# Side-chain swaps in a minibinder against a Caballeronia protein

The starting design was a 70-residue minibinder that laid two helices and their connecting loop across a mostly helical patch of its target, a twin-arginine translocation signal domain-containing protein from Caballeronia.

Target sequence: MRHARREFLAGASLAAAGAWALPPASMPGDVDSDHDRSRLTVVVDESLADSRAFALRARMQGARIVPSRNEIGMLWFERLLPAASRGDALAGLTSHADAFLLTRFALASGMRVTRRPLGAHALVAWRIERDA

Starting binder: MKLTKEDKEYIREVKRKIKRFIRRVDSGEIKNLDPGIKELYDEYKAGKVTLSKLYKGSPIKITNVLDDDD

Predicted complex (target, then binder):
């Protein structure tokens, strides 16, 4: 029973990460629906159960889901940077190592990075956006 | 500085991912680096920065909030 506490805490951290990292779905309705509207692209690390659960919640909110496939550098240049260039916000719940590399790529591209480590499992909730 | 087993594994994982990224750039599988990334890559290839220094530039804490390099 006590060994299951890590999974319970990860679940609670996942909910907090979802509320923090994912934009509210109702806000885009104030303006021309798609004129300047960014969509959300979310990275999933399929080897991490918490990342999969985070991505499923994001998909329910209409996000596009992309798998990292242990090639975060290729993912950035092939999928993430193009998505950001068309106006998407990017988000994810991944390992510290992946979050570190994504941070370096995003800052080099002049984008704003927000991160919140979730300490129990060395996971990082992150969001990458163009500067307003 | 207190390096736990988890800290060492994180550092090793980051270095592994950086080396993989460099390998993809060297092979031509990754193209069109942003100017900022290209500058860092060129500095690394020229020996102006080490792999350890590329890691140290991250503000992400490994385990806990201690004396950040800010």
């Amino acid at each position: 029973m006590r060994h299951a506490r890590r999974e319970f805490l990860a679940g609670a951290s996942l909910a907090a990460a979802g509320a923090w990292a994912l934009p509210p779905a109702s806000m885009p309705g104030d303006v021309d629906s798609d004129h300047d509207r960014s969509r959300l692209t979310v990275v999933v690390d399929e080897s991490l159960a918490d990342s999969r659960a985070f991505a499923l919640r994001a998909r329910m909110q209409g996000a596009r889901i992309v798998p990292s496939r242990n090639e975060i550098g290729m993912l950035w240049f092939e999928r993430l940077l193009p998505a950001a260039s068309r106006g998407d916000a990017l988000a994810g719940l991944t390992s510290h190592a992946d979050a570190f590399l994504l941070t370096r790529f995003a800052l080099a591209s002049g984008m704003r990075v927000t991160r919140r480590p979730l300490g129990a499992h060395a996971l990082v909730a992150w969001r990458i956006e163009r500067d307003a | 500085m207190k390096l736990t087993k988890e800290d060492k594994e994180y550092i090793r994982e980051v270095k592994r991912k950086i080396k993989r990224f460099i390998r993809r750039v060297d092979s031509g599988e990754i193209k069109n680096l942003d100017p900022g990334i290209k500058e860092l890559y060129d500095e690394y290839k020229a020996g102006k920065v080490t792999l350890s220094k590329l890691y140290k530039g991250s503000p992400i804490k490994i385990t806990n909030v201690l004396d950040d390099d800010d």

On the binder's first helix, Tyr10 and Val14 sat around target Ala97, while Lys17, Arg20 and Arg24 met the target's polar Asn70, Glu71 and Asp98. Binder Phe21, Ile30, Leu33 and Ile37 gathered around target Phe77. Every structure and binding effect here came from computation, not experiment. Each step was compared with the baseline, meaning the best design up to that point.

## 1. Lys17Trp/Leu54Gln

The model suggested that Lys17Trp/Leu54Gln hindered recognition of the target. Lys17 had formed a salt bridge with target Asp98 and a hydrogen bond with Asn70, while the binder's loop residue Leu54 only grazed the surface. The variant could not be placed reliably. Losing the charge pair was a plausible cause, though neither swap was tested alone.

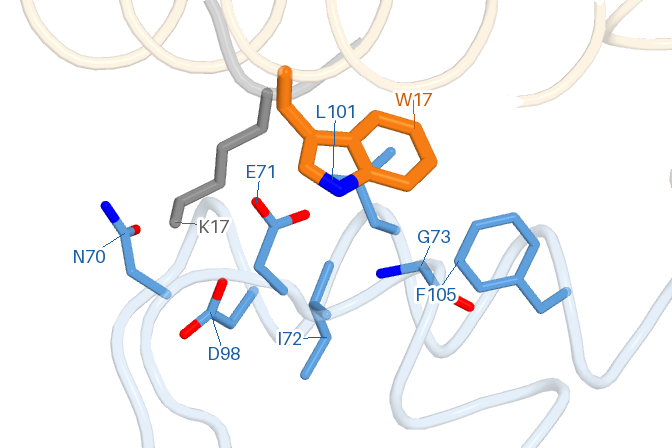
Lys17Trp overlaid on the earlier pose near Asn70 and Asp98, with the old side chain gray, the new one orange and target residues blue. Dashes in these pictures mark polar contacts in a single prediction; the text follows the consensus of the predictions, so the two can differ.

## 2. Asn32Ser/Ile37Trp

The Asn32Ser/Ile37Trp variant looked, in prediction, neither better nor worse than the baseline. On the second helix, Ile37 had touched target Phe77, Phe105 and Ala108. Tryptophan exchanged Phe77 for Arg104, perhaps an even trade. Loop position 32 skimmed target Phe77 either way.

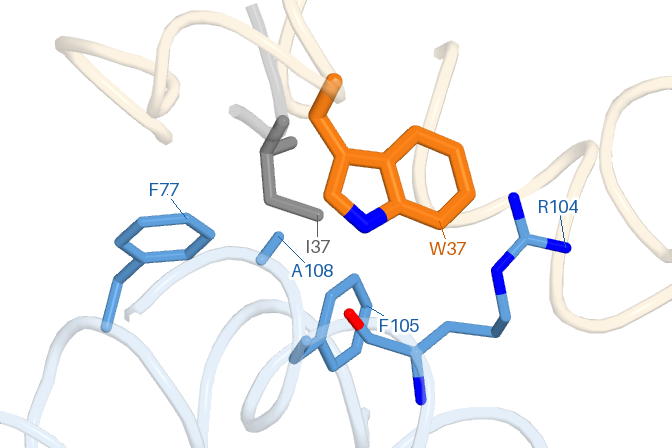
Ile37Trp beside target Phe77, Arg104, Phe105 and Ala108.

## 3. Ile30Met/Asn32Ile

With Ile30Met/Asn32Ile in place, the binder was predicted to underperform the baseline. Ile30 had nestled against target Gly73, Met74 and Phe77, and no dependable pose emerged afterward. A more flexible methionine or the loss of polar Asn32 may have unsettled the loop.

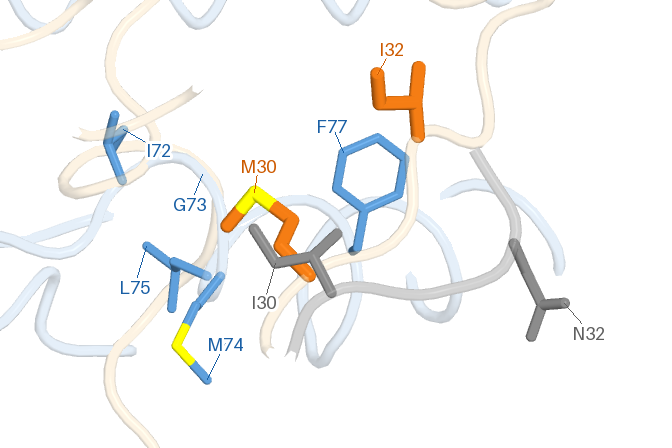
Ile30Met/Asn32Ile overlaid on the earlier pose near target Gly73, Met74 and Phe77.

## 4. Pro59Trp

The modelled interaction of the Pro59Trp variant lost strength against the baseline. Pro59 had no consistent target contact and the variant's placement was uncertain, so contacts did not explain this. Proline's rigidity may have helped shape its loop.

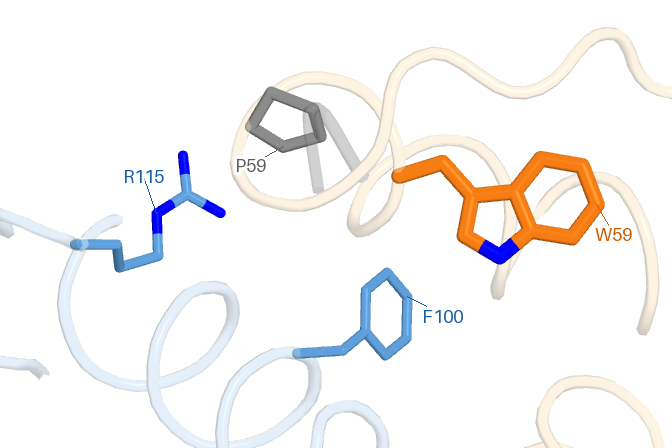
Pro59Trp overlaid on the earlier pose near target Phe100 and Arg115.

## 5. Phe21Ser/Ile60Leu

Next came Phe21Ser/Ile60Leu, which worsened predicted binding. Phe21 had rested against target Phe77 and Phe105, whereas the binder's loop residue Ile60 had no lasting partner. The variant found no convincing pose. The likelier cause was serine, which is too small and polar to replace a ring among aromatic neighbours.

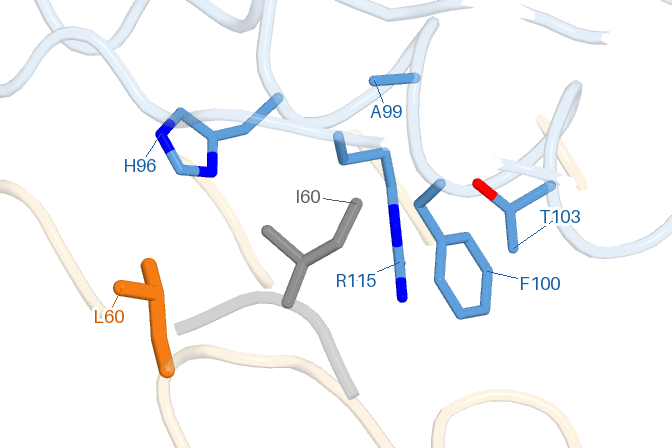
Ile60Leu overlaid on the earlier pose near target His96, Phe100 and Arg115.

## 6. Lys17Tyr/Glu29Asp

The model indicated that Lys17Tyr/Glu29Asp hindered recognition. Glu29, in the loop, had only brushed target Met74, and the variant's pose was unresolved. As in step 1, an aromatic residue could not supply lysine's charge to target Asp98, which again cast suspicion on position 17.

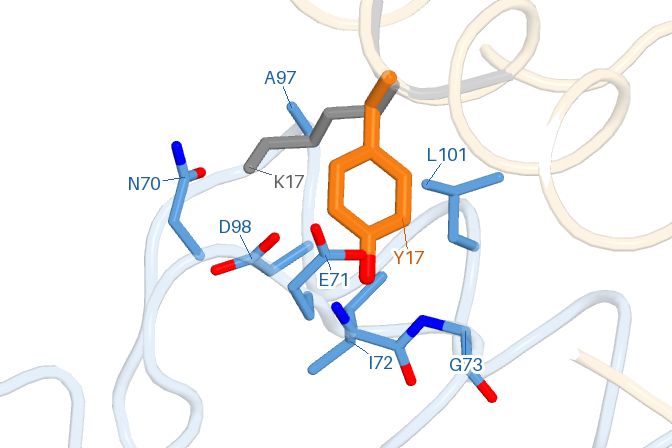
Lys17Tyr overlaid on the earlier pose near target Asn70, Asp98 and Leu101.

## 7. Tyr10Leu/Leu54Phe

The Tyr10Leu/Leu54Phe variant looked like a far better binder in the model and became the baseline. Leu10 kept tyrosine's contacts with target His96 and Ala97. Where Leu54 had hardly reached target Phe100 and Arg104, Phe54 made a backbone hydrogen bond to Arg104. The larger side chain may have seated the loop better, although the pairing left the credit uncertain.

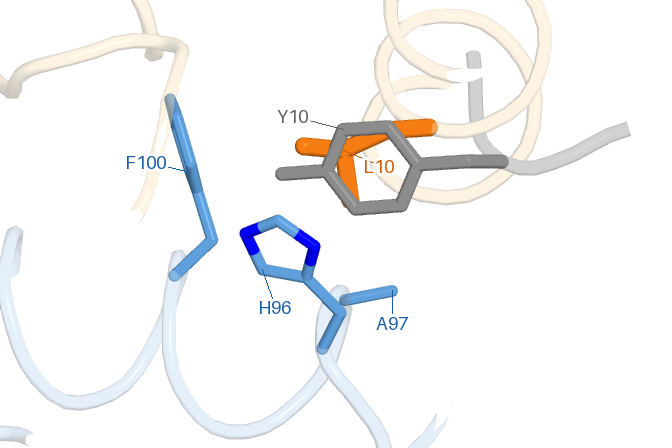
Tyr10Leu beside target His96, Ala97 and Phe100.

## 8. Leu10Tyr/Thr50Asp

With Leu10Tyr/Thr50Asp, the binder was predicted to outperform the baseline, and both swaps were kept. The restored Tyr10 still lay against target His96 and Ala97, and loop position 50 went from no steady contact to a light touch on target Phe100.

The whole pose also shifted. On the second helix, Leu40 gained target Arg104 and Phe105, and binder Tyr44 gained target Leu101. On the first, Val14 and Ile18 left target Leu101, and binder Phe21 left target Gly73. This reseating may have mattered more than either local change. Leu10 was evidently dispensable, which pointed to Phe54 in the previous step.

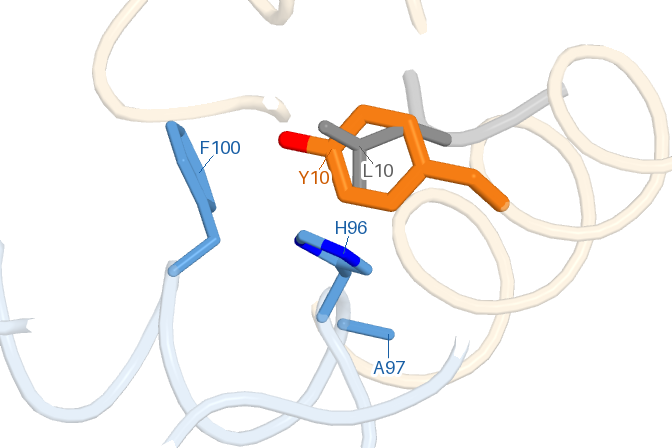
Leu10Tyr beside target His96, Ala97 and Phe100.

## 9. Tyr44Phe

The computed interaction of the Tyr44Phe variant gained strength over the baseline, and the swap was carried forward. Both rings leaned on target Leu101, so removing the hydroxyl probably suited a nonpolar contact. Binder Leu40 also picked up target Ala108, while binder Glu29 lost its packing against target Met74.

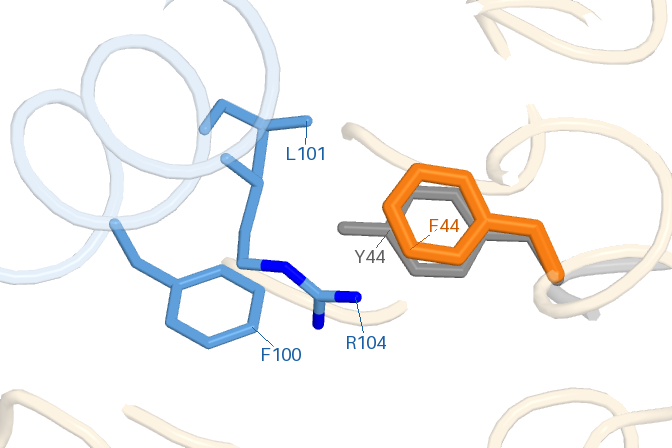
Tyr44Phe beside target Phe100, Leu101 and Arg104.

## 10. Val14Lys/Gly36Tyr

Then came Val14Lys/Gly36Tyr, which made predicted binding far worse. Val14 had fitted against target Ala97 and Phe100, and Gly36, on the binder's second helix, lay just within reach of target Ala108. No reliable pose remained. Burying a charge, crowding the space beside glycine, or both could have been responsible.

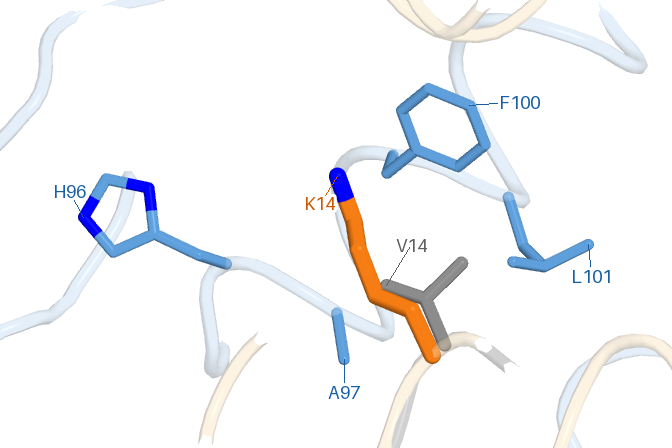
Val14Lys overlaid on the earlier pose near target Ala97, Phe100 and Leu101.

## 11. Glu13Asp/Ile37Val

The model suggested that Glu13Asp/Ile37Val left recognition about the same. The smaller Val37 kept target Phe77 but lost Phe105 and Ala108, and binder Arg20 lost its salt bridge to target Glu71. New packing may have compensated, with binder Asp13 against target Ala97 and binder Ile30 against target Gly73.

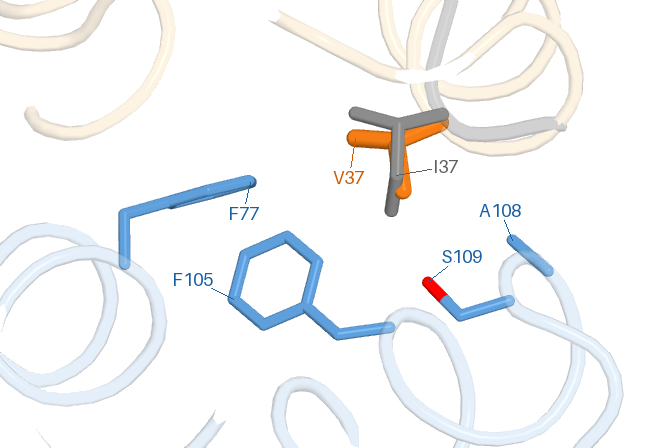
Ile37Val beside target Phe77, Phe105 and Ala108.

## 12. Ile37Met/Glu39Lys

The Ile37Met/Glu39Lys variant looked no better or worse than the baseline in prediction. Methionine, also hydrophobic, preserved isoleucine's partners, and position 39 on the same helix stayed off the target with either charge. Again binder Ile30 gained target Gly73 and binder Arg20 lost its salt bridge.

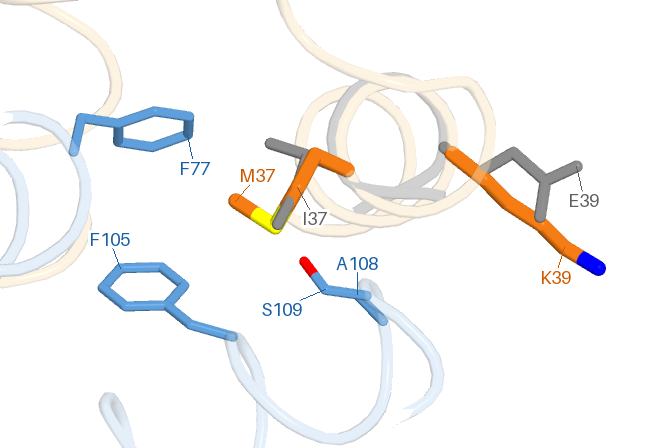
Ile37Met/Glu39Lys with target Phe77, Phe105 and Ala108.

## 13. Val14Leu/Ile30Trp

Carrying Val14Leu/Ile30Trp, the binder was expected to underperform the baseline. Both larger residues reached further, Leu14 to target Leu101 and Trp30 to target Gly73. However, binder Lys17 and Arg20 lost hydrogen bonds to target Asn70, binder Arg24 left target Met74, and binder Glu29 approached the like charge of target Glu78. The extra bulk seemingly cost more in polar interactions than it returned in packing.

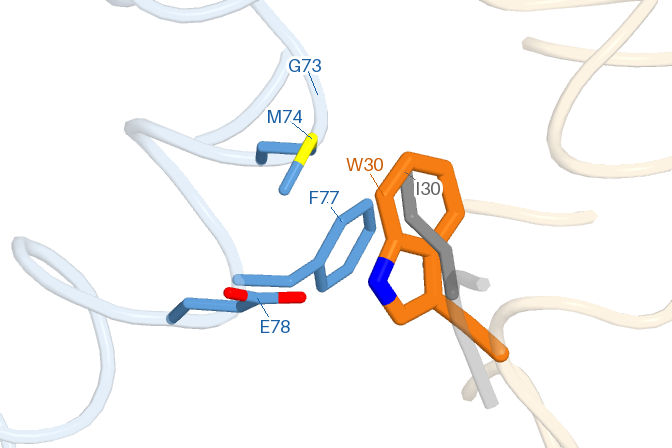
Ile30Trp beside target Gly73, Met74, Phe77 and Glu78.

## 14. Arg16Gln/Arg24Leu

The predicted interaction of the Arg16Gln/Arg24Leu variant kept roughly the baseline's strength. On the first helix, Gln16 gave up a hydrogen bond to target Asn70. Binder Leu24 lost the salt bridge to target Glu71 but still touched Met74. Those polar links may have been worth little in competition with water.

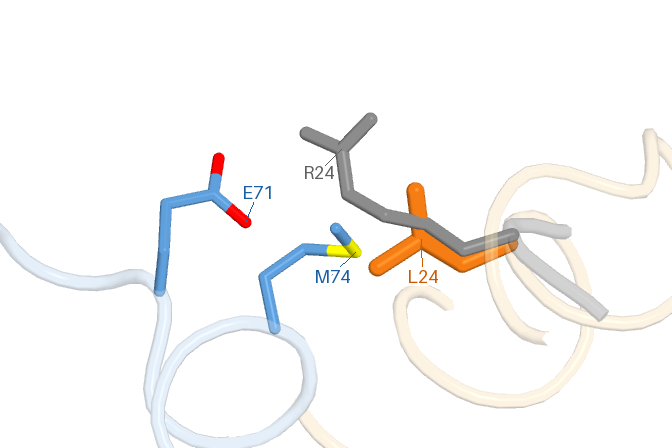
Arg24Leu beside target Glu71 and Met74.

## 15. Ile37Trp/Phe54Ile

The pair Ile37Trp/Phe54Ile worsened computed binding. Phe54 had by now spread across target Phe100, Thr103, Arg104, Leu107 and Arg115, with a backbone hydrogen bond to Arg115. Isoleucine retained only the packing against Phe100 and Arg115, and binder Trp37 kept only target Phe77. Since Val37 had shed the same contacts in a neutral step, the missing ring at 54 was the likelier cause.

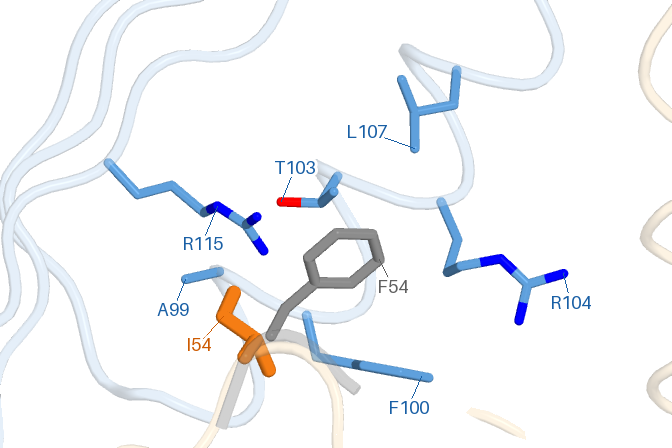
Phe54Ile beside target Phe100, Thr103, Arg104, Leu107 and Arg115.

## 16. Asp34Ser/Phe54Tyr

According to the model, Asp34Ser/Phe54Tyr had little effect on recognition. Tyr54 kept the backbone hydrogen bond and most of the packing, consistent with a site that suits a flat ring. In the connecting loop, Ser34 lost aspartate's hydrogen bond to target Ser109 and merely brushed Ala108.

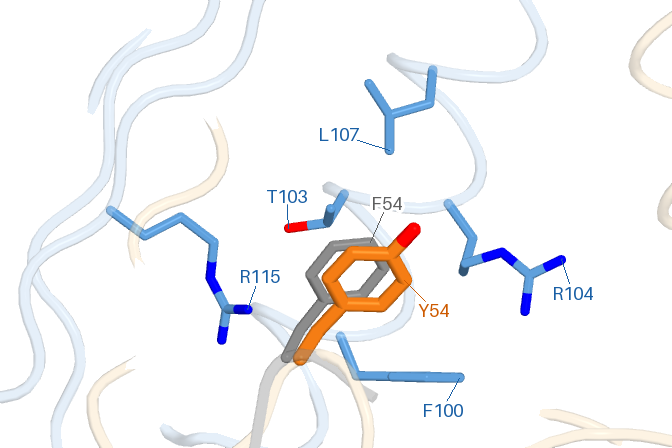
Phe54Tyr beside target Phe100, Thr103, Arg104, Leu107 and Arg115.

## 17. Glu6Met/Lys56Arg

With Glu6Met/Lys56Arg in place, the binder about matched the baseline in prediction. Met6, on the first helix, firmed up a marginal contact with target Ala122, while loop position 56 lost a faint one with target His96. Both were probably too peripheral to matter much.

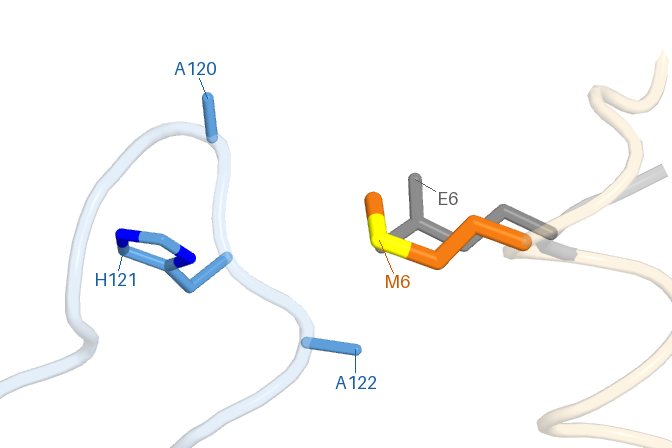
Glu6Met beside target Ala120, His121 and Ala122.

## The best design and what the predictions favored

The step 9 design ranked best, with far better predicted binding than the start. Its net changes were Tyr44Phe/Thr50Asp/Leu54Phe.

Final binder: MKLTKEDKEYIREVKRKIKRFIRRVDSGEIKNLDPGIKELYDEFKAGKVDLSKFYKGSPIKITNVLDDDD

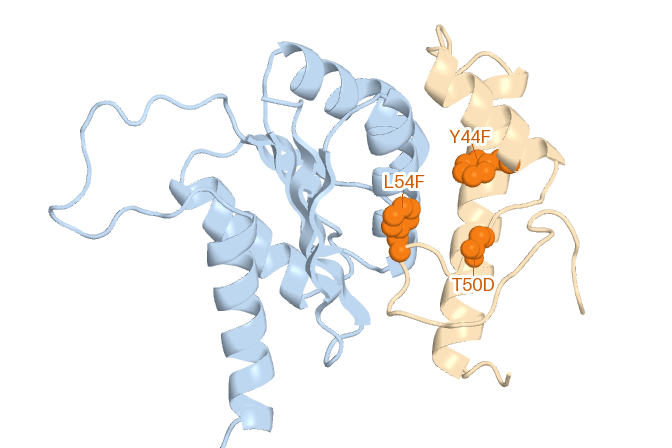
The final complex, with the target pale blue, the binder pale orange and the Tyr44Phe/Thr50Asp/Leu54Phe side chains as orange spheres.

The predictions favored broad hydrophobic coverage of the target's helices. That meant an aromatic ring at binder position 54 beside target Phe100 and Arg104, and phenylalanine over tyrosine at 44 against target Leu101, the only gain traced to a single swap. Paired swaps also supported keeping the binder's compact Val14 and Ile30, aromatic Phe21, and positive Lys17 facing target Asp98. Binder Tyr10 and Leu40 added packing, while Asp50's own contribution remained unclear.

Position 37 accepted several hydrophobic side chains, and the polar contacts of binder Arg16, Arg24 and Asp34 appeared replaceable. The variants to avoid were those that put an aromatic at 17, removed the ring at 21 or 54, replaced Pro59 with tryptophan, or introduced charge or bulk around 14, 30 and 36.